User: My target is a DUF4760 domain-containing protein from Escherichia coli, and my binder is a nanobody.

Target: MQYIESLHTLKQVHRSGKSFRSYVFPCDGCIITDEEMAERRKFQYILNFYERVAVSIREGIYDEKMIKRTSYTTVVETYDIAEPLIKAIRESINSDTTYQEFEWLVRRWKANPLRKNESEFK

Starting nanobody: QVQLVESGGGPVEAGGSLRLSCAASGRTSSIFSIAWFRQAPGKEREFLSVLFWREGAISIADSVKGRFTMSRDPAKITVYLQMNGLKPEDTAVYYCAADSSFDYDGYRSPDRYDDWGQGTQVTVSS

The predicted pose of the binder on its target:
């Protein structure tokens, strides 16, 4: 539920054409609404979710092949959508490592993309 | 550690205004947010407002929206609480608090904040 809602919200904002940077830096001294705070929480939820998945894969807790076969497109597309948001967040908290494991996983998978199972014909 | 010092409290007549200041020092580069709380005698701490330091965004509690506002001076590493239309029920000790955790959840809870000032008394006479 919260994962699905958070991913949906991220994709809706992306499709709206609004800048993710403007969600992090709306203007100096702007009062933000409860709805805008809820969106920020949903963005943080989805980014934290994939950061934990990435750590679990790096540490061998999750089967990377299984996760890649089931989730390749979703993981890679979500990162590509969220990359400007991640950069803005790093700036806002003065960190260059926040969500680096999610970034690591996506770079790793882009370097070796999911391929069709051609041997399935046998 | 962030050190926080509130100032600007004191007696004020109902309908009056005060501006509270909260000056931060120490490891101020770690600040994610600074919030104002108040505590009336015999009551729990009440969230008033939060400023997300580098973002510049502010959230204000519904109970004081329209009367209280928050601002900052980055050069002095100071936040302000402007209180207008003060009422006797605004009488409390006012605290600022700082959080260094990147988390948009729970910012209204005192438990989220690592560093607290000692507070400044505001007393609103009728």
């Amino acid at each position: 539920m919260q994962y699905i809602e958070s991913l949906h919200t991220l994709k809706q904002v992306h499709r709206s054409g609004k800048s993710f940077r403007s969600y992090v830096f709306p203007c100096d001294g702007c009062i933000i609404t409860d709805e805008e705070m809820a969106e920020r929480r949903k963005f943080q939820y989805i980014l934290n979710f994939y950061e934990r998945v990435a750590v679990s894969i790096r540490e061998g807790i999750y089967d990377e092949k299984m996760i890649k076969r089931t989730s390749y497109t979703t993981v890679v597309e979500t990162y590509d959508i969220a990359e400007p948001l991640i950069k803005a967040i790093r700036e806002s908290i003065n960190s260059d490592t926040t969500y680096q494991e999610f970034e690591w996983l996506v770079r790793r998978w882009k370097a070796n993309p999911l391929r069709k199972n051609e041997s399935e014909f046998k | 550690q962030v050190q926080l010092v509130e100032s600007g409290g004191g007696p004020v007549e109902a309908g009056g205004s005060l501006r509270l200041s909260c000056a931060a020092s120490g490891r101020t580069s770690s600040i994610f947010s600074i919030a104002w709380f108040r505590q009336a005698p015999g009551k729990e701490r009440e969230f008033l407002s939060v400023l997300f330091w580098r973002e510049g965004a502010i959230s204000i509690a519904d109970s004081v929206k329209g009367r209280f506002t928050m601002s900052r001076d980055p050069a002095k590493i100071t936040v302000y609480l402007q209180m207008n239309g003060l009422k006797p029920e605004d009488t409390a000790v006012y605290y600022c608090a700082a959080d260094s955790s990147f988390d948009y959840d729970g910012y209204r809870s005192p438990d989220r904040y690592d560093d607290w000032g000692q507070g400044t008394q505001v007393t609103v006479s009728s």

Where do they meet?

Reply: With each chain numbered sequentially, the target site includes a loop from Phe25 to Thr33 and helical residues such as Met37, Arg40, Arg41, Gln44, Ile89 and Ile93. The nanobody's CDR2 runs along the loop, while CDR3 lies against the helices. All structures and binding effects here are computed estimates that experiments would have to confirm.

User: In CDR3, Asp103 only grazes target Gln44. Would the D103L mutant bind less well than the starting design?

Reply: Yes, it is predicted to bind far less well. No reliable bound structure emerges, and the original light contact does not explain so large a loss.

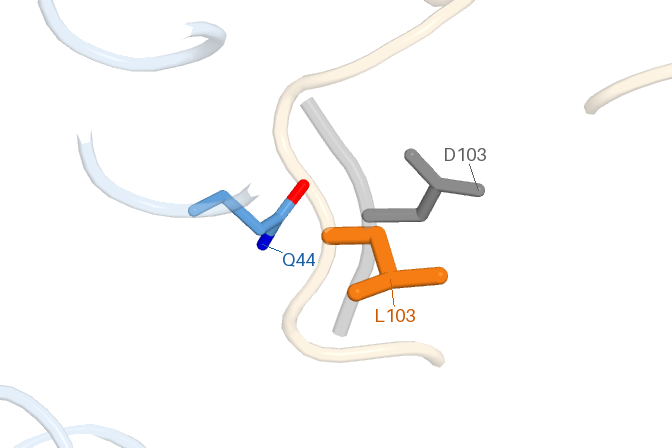
D103L beside Gln44, with the old side chain gray, the new one orange and target residues blue. These views use one predicted model apiece and draw its polar contacts as dashes; the description keeps to bonds found in a majority of the models.

User: Neighboring Phe102 rests against target Gln44, Ile89, Ile93 and Tyr99, and its backbone hydrogen-bonds to Gln44. Could F102S give a tighter hold?

Reply: No, the predicted hold is much looser. The mutant cannot be placed with confidence, but serine is probably too small and polar for this largely hydrophobic patch.

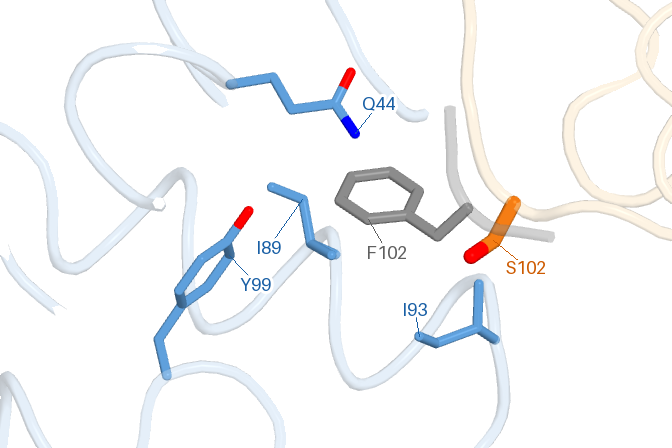
F102S with target Gln44, Ile89, Ile93 and Tyr99.

User: Tyr104 in CDR3 contacts target Met37, Arg40, Arg41 and Gln44, with a backbone hydrogen bond to Gln44. Would Y104E be expected to bind less well?

Reply: Yes, far weaker binding is predicted, with no dependable binding geometry. A negative charge near the arginines apparently cannot replace the ring's packing.

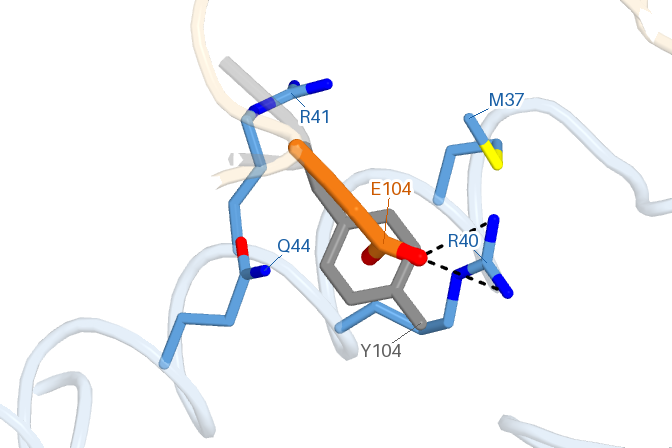
Y104E with target Met37, Arg40, Arg41 and Gln44.

User: Back at Phe102, on the target's Ile89 and Ile93 patch, does F102I make a better or a worse binder?

Reply: A much worse one, by prediction, and its placement is uncertain. Since isoleucine is also hydrophobic, the patch seems to need the ring's size or flat shape.

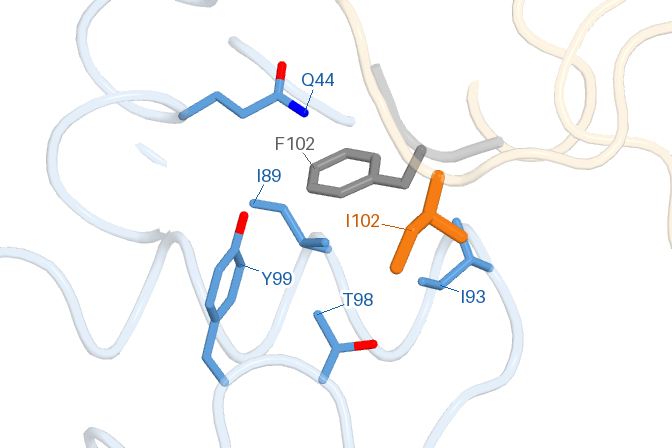
F102I with target Gln44, Ile89, Ile93 and Tyr99.

User: Is Y104V, replacing the ring against target Met37, Arg40 and Arg41, likely to strengthen binding?

Reply: No, it is predicted to weaken binding greatly. There is no trustworthy complex to inspect, though valine presumably covers too little of the helix.

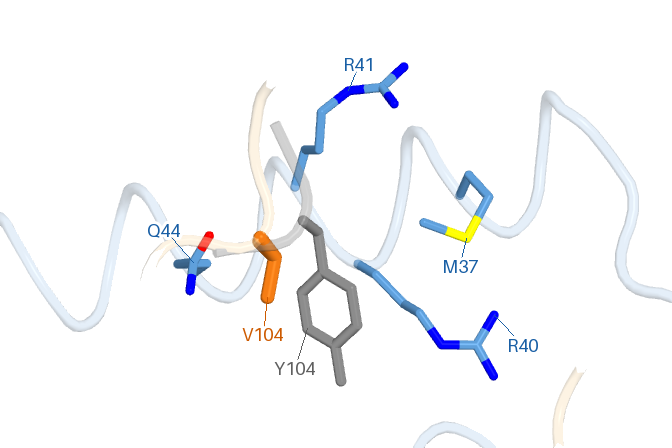
Y104V laid onto the earlier design's pose, with target Met37, Arg40, Arg41 and Gln44.

User: In CDR2, Gly56 shares a backbone hydrogen bond with target Gly29. Would G56I bind less well than the incumbent, still the starting design?

Reply: Yes, far less well in the prediction, which settles on no clear arrangement. A branched side chain may crowd the target loop or prevent a backbone shape that glycine allows.

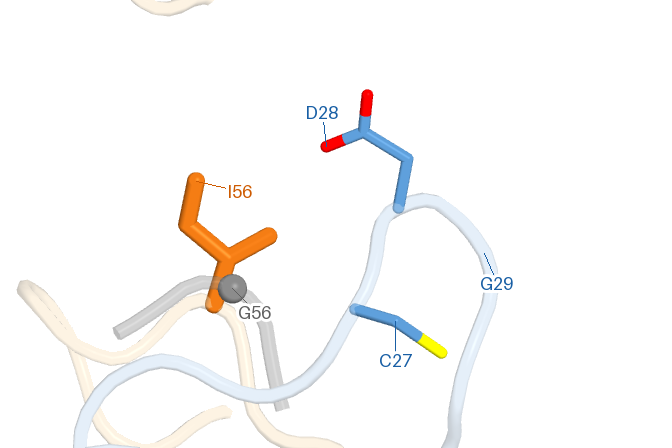
G56I with target Cys27, Asp28 and Gly29.

User: Arg54 in CDR2 leans on target Ser92 and Asn94. Could R54N tighten the hold?

Reply: Yes, a tighter hold is predicted, and this mutant becomes the incumbent. Asn54 touches Ser92 and hydrogen-bonds to its backbone, suggesting that a short amide suits this helix end. Elsewhere, binder Gly56 gains a backbone hydrogen bond with target Cys30, and binder Asp105 a salt bridge with target Arg41.

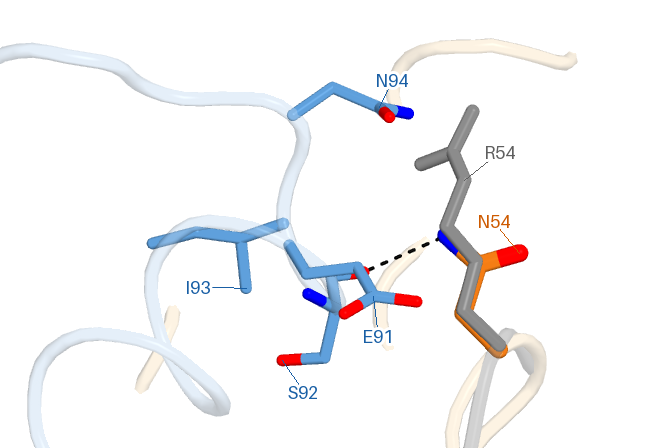
R54N with target Glu91, Ser92, Ile93 and Asn94.

User: With Asn54 now bonded to target Ser92, would N54F be expected to bind less well than the incumbent?

Reply: Yes, much weaker binding is expected. The contacts cannot be read reliably, but phenylalanine's side chain cannot supply that hydrogen bond and may be too bulky.

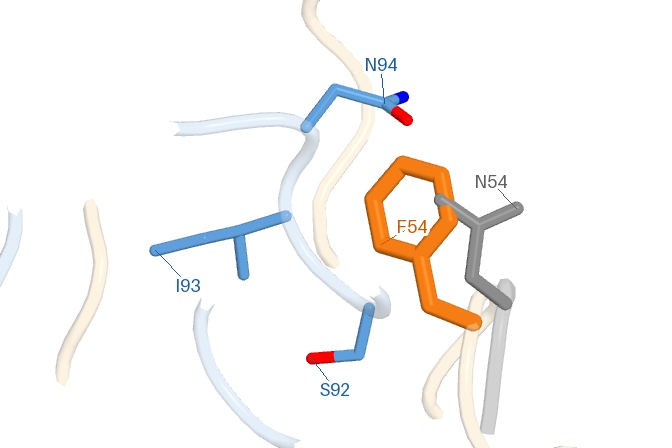
N54F laid onto the earlier design's pose, with target Ser92, Ile93 and Asn94.

User: Tyr104 still lies against target Met37, Arg40, Arg41 and Gln44. Does Y104W make the binder better or worse?

Reply: Far better, as modelled, and it joins R54N in the incumbent. Trp104 keeps the Arg40 contact and the backbone bond to Gln44 while reaching target Val24, Phe43, Leu85 and Ile89. The larger ring probably fills a hydrophobic pocket between helices. Binder Asp103 gains a hydrogen bond to Gln44 as Phe102 loses its own, and binder Arg108 loses its salt bridge with target Asp34.

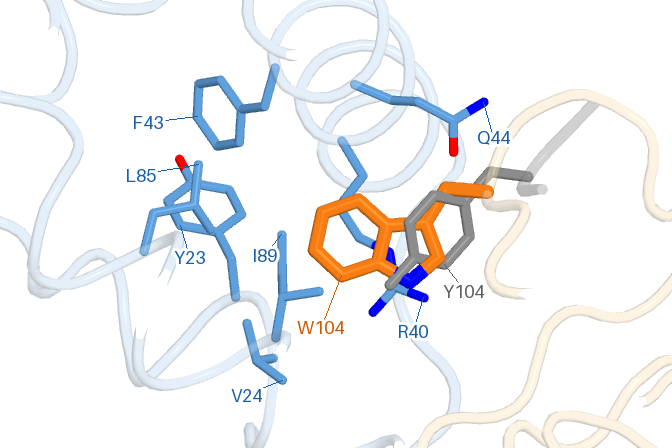
Y104W with target Val24, Arg40, Phe43, Gln44, Leu85 and Ile89.

User: Ser59 in CDR2 just brushes target Met37. Is S59Y likely to strengthen binding?

Reply: Yes, stronger binding is predicted, so the mutation is carried forward too. Tyr59 lies against target Asp34 and Met37 and hydrogen-bonds to Asp34, probably spanning a gap that serine left open. Binder Tyr107 also gains a hydrogen bond to target Arg41.

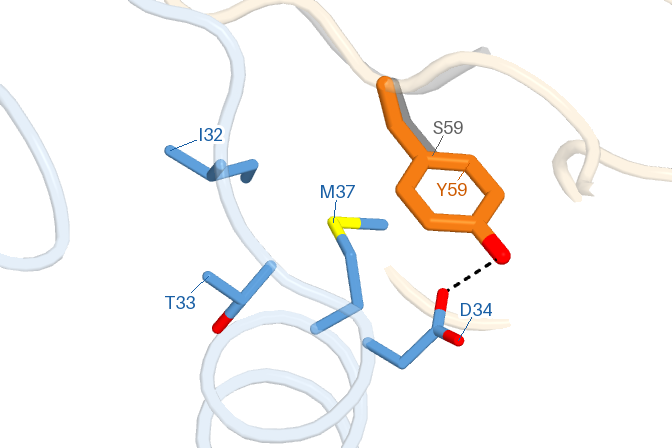
S59Y with target Ile32, Thr33, Asp34 and Met37.

User: That CDR3 residue, Tyr107, touches target Met37 as well. Would Y107E bind less well than the incumbent?

Reply: Yes, it is computed to bind less well. Glu107 still touches Met37 and forms a salt bridge with Arg41, while binder Trp104 trades contact with target Phe43 for Gln44. The added charge pair may not repay the loss of the ring.

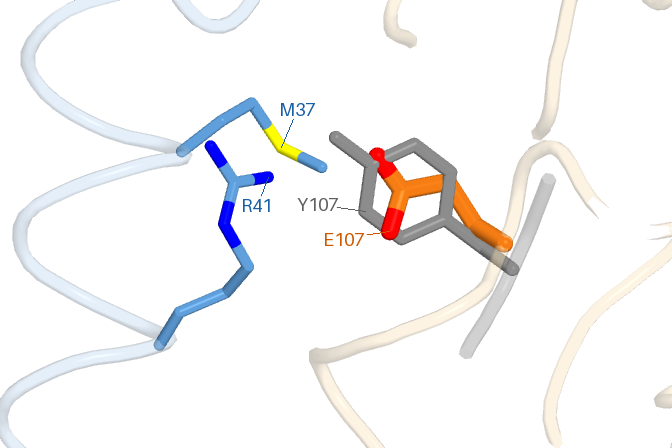
Y107E with target Met37 and Arg41.

User: Could N54H, replacing the amide bonded to target Ser92, give a tighter hold?

Reply: No, a looser hold is expected. His54 stays against Ser92 without the hydrogen bond, which supports the idea that this bond gives asparagine its advantage. Binder Ala57 and Phe102 also lose contact with target Pro26 and Ile93, respectively.

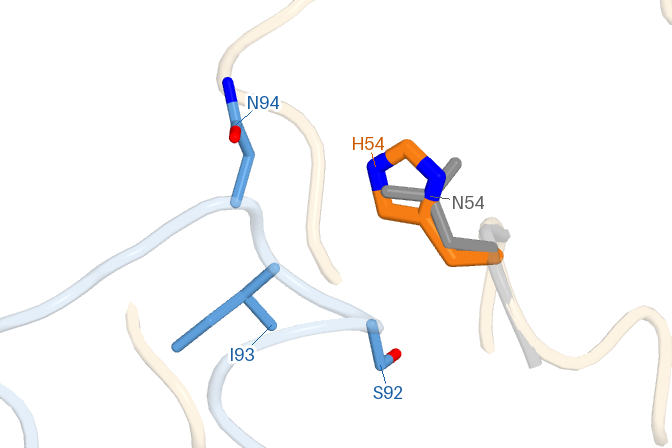
N54H with target Ser92, Ile93 and Asn94.

User: Asp105 in CDR3 sits against target Arg41 in a salt bridge. Would the D105N mutant be expected to bind less well?

Reply: Yes, far weaker binding is predicted. Asn105 keeps the contact but loses the salt bridge. The side chains are similar in size, so the charge is probably what matters.

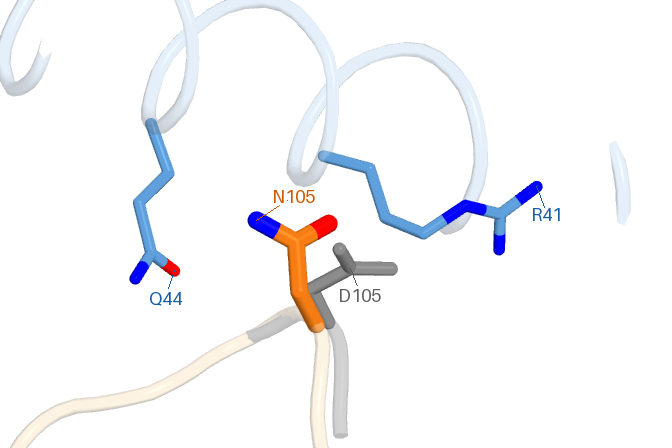
D105N with target Arg41 and Gln44.

User: Trp104 occupies the pocket lined by target Val24, Phe43, Leu85 and Ile89. Is W104I a better or a worse binder?

Reply: A far worse binder, by prediction. Ile104 touches target Arg40, Arg41 and Gln44 and keeps the backbone bond, but appears too short for the pocket. Binder Asp103 and Tyr107 lose their hydrogen bonds, although Phe102 regains its own.

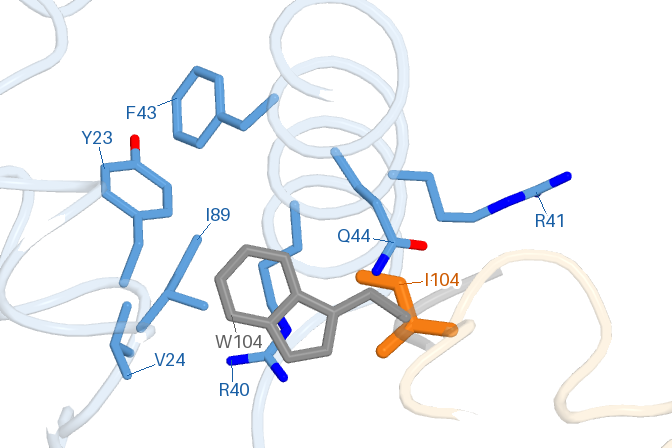
W104I with target Val24, Arg40, Arg41, Phe43, Gln44 and Ile89.

User: Glu55 in CDR2 touches target Val24 and, in the incumbent, forms a salt bridge with target Arg40. Is E55D likely to strengthen binding?

Reply: No, it is predicted to weaken binding sharply. Asp55 retains the salt bridge but contacts target Phe25 and Pro26 instead of Val24. Glutamate's extra reach may matter, though these contacts hardly explain the size of the loss.

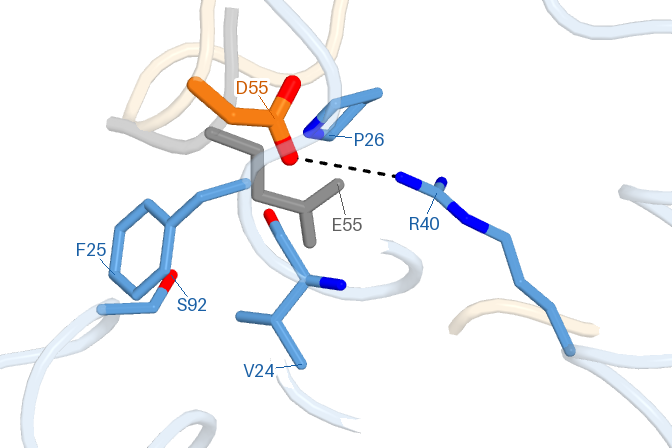
E55D with target Val24, Phe25, Pro26 and Arg40.

User: Ile58 in CDR2 rests on target Gly29 and Ile31, and its backbone pairs with target Cys30 and Ile32. Could I58T tighten the hold?

Reply: No, the modelled hold is looser. Thr58 keeps the backbone hydrogen bonds but loses the packing, and binder Ile60 also parts from Ile31. A smaller, more polar side chain probably covers this loop poorly.

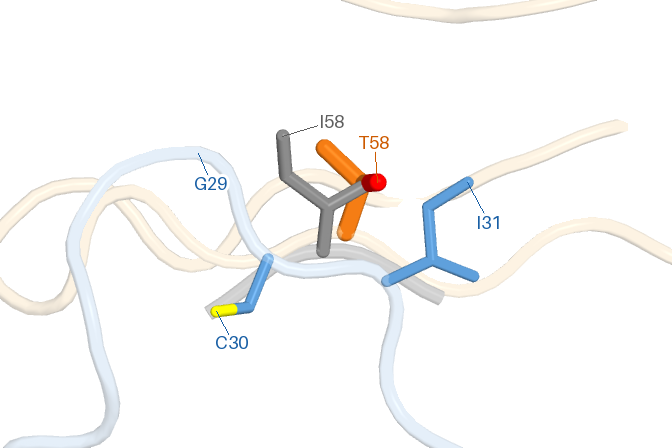
I58T with target Gly29, Cys30 and Ile31.

User: W104Y restores tyrosine in place of the ring that reaches target Phe43 and Leu85. Would it bind less well than the incumbent?

Reply: Yes, less well, according to the prediction. Tyr104 returns to target Met37, Arg40, Arg41 and Gln44, and binder Asp103 and Tyr107 lose their hydrogen bonds. Even an aromatic ring seemingly needs tryptophan's size and shape to fill the pocket.

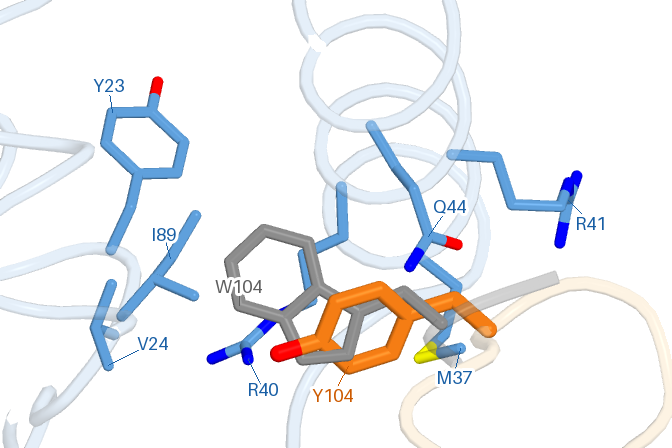
W104Y with target Val24, Met37, Arg40, Arg41, Gln44 and Ile89.

User: Which design is best overall?

Reply: The one carrying R54N, S59Y and Y104W. It is predicted to bind far better than the start, with a confidently modelled interface.

Final nanobody: QVQLVESGGGPVEAGGSLRLSCAASGRTSSIFSIAWFRQAPGKEREFLSVLFWNEGAIYIADSVKGRFTMSRDPAKITVYLQMNGLKPEDTAVYYCAADSSFDWDGYRSPDRYDDWGQGTQVTVSS

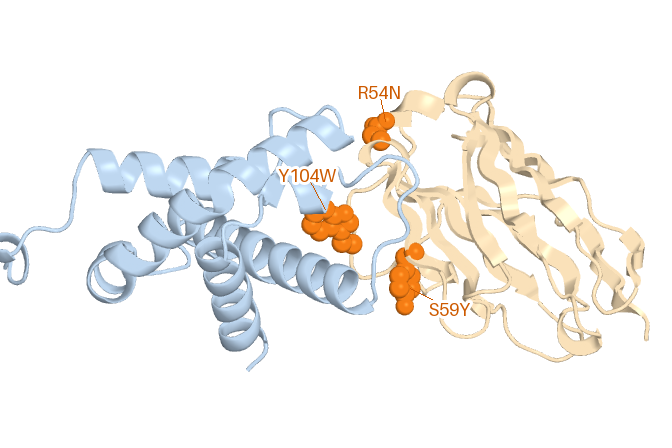
The final complex, with the target pale blue, the binder pale orange and side chains that differ from the start as orange spheres.

User: What does this target want from a binder?

Reply: In CDR3, the predictions favor large aromatics: Trp104 in the pocket around target Phe43 and Leu85, and Phe102 on target Ile89 and Ile93. Beside target Arg41, they favor a negative charge at binder position 105 and tyrosine at 107.

In CDR2, they favor Asn54 bonding to target Ser92, Glu55 reaching target Val24 and Arg40, and Tyr59 covering target Asp34 and Met37. Binder Gly56 and hydrophobic Ile58 pair their backbones with the target loop.

They argue against shrinking the binder's aromatics at 102, 104 and 107, neutralizing Asp105, replacing Asp103 with leucine, shortening Glu55, or placing a ring at 54, bulk at 56 or a small polar side chain at 58.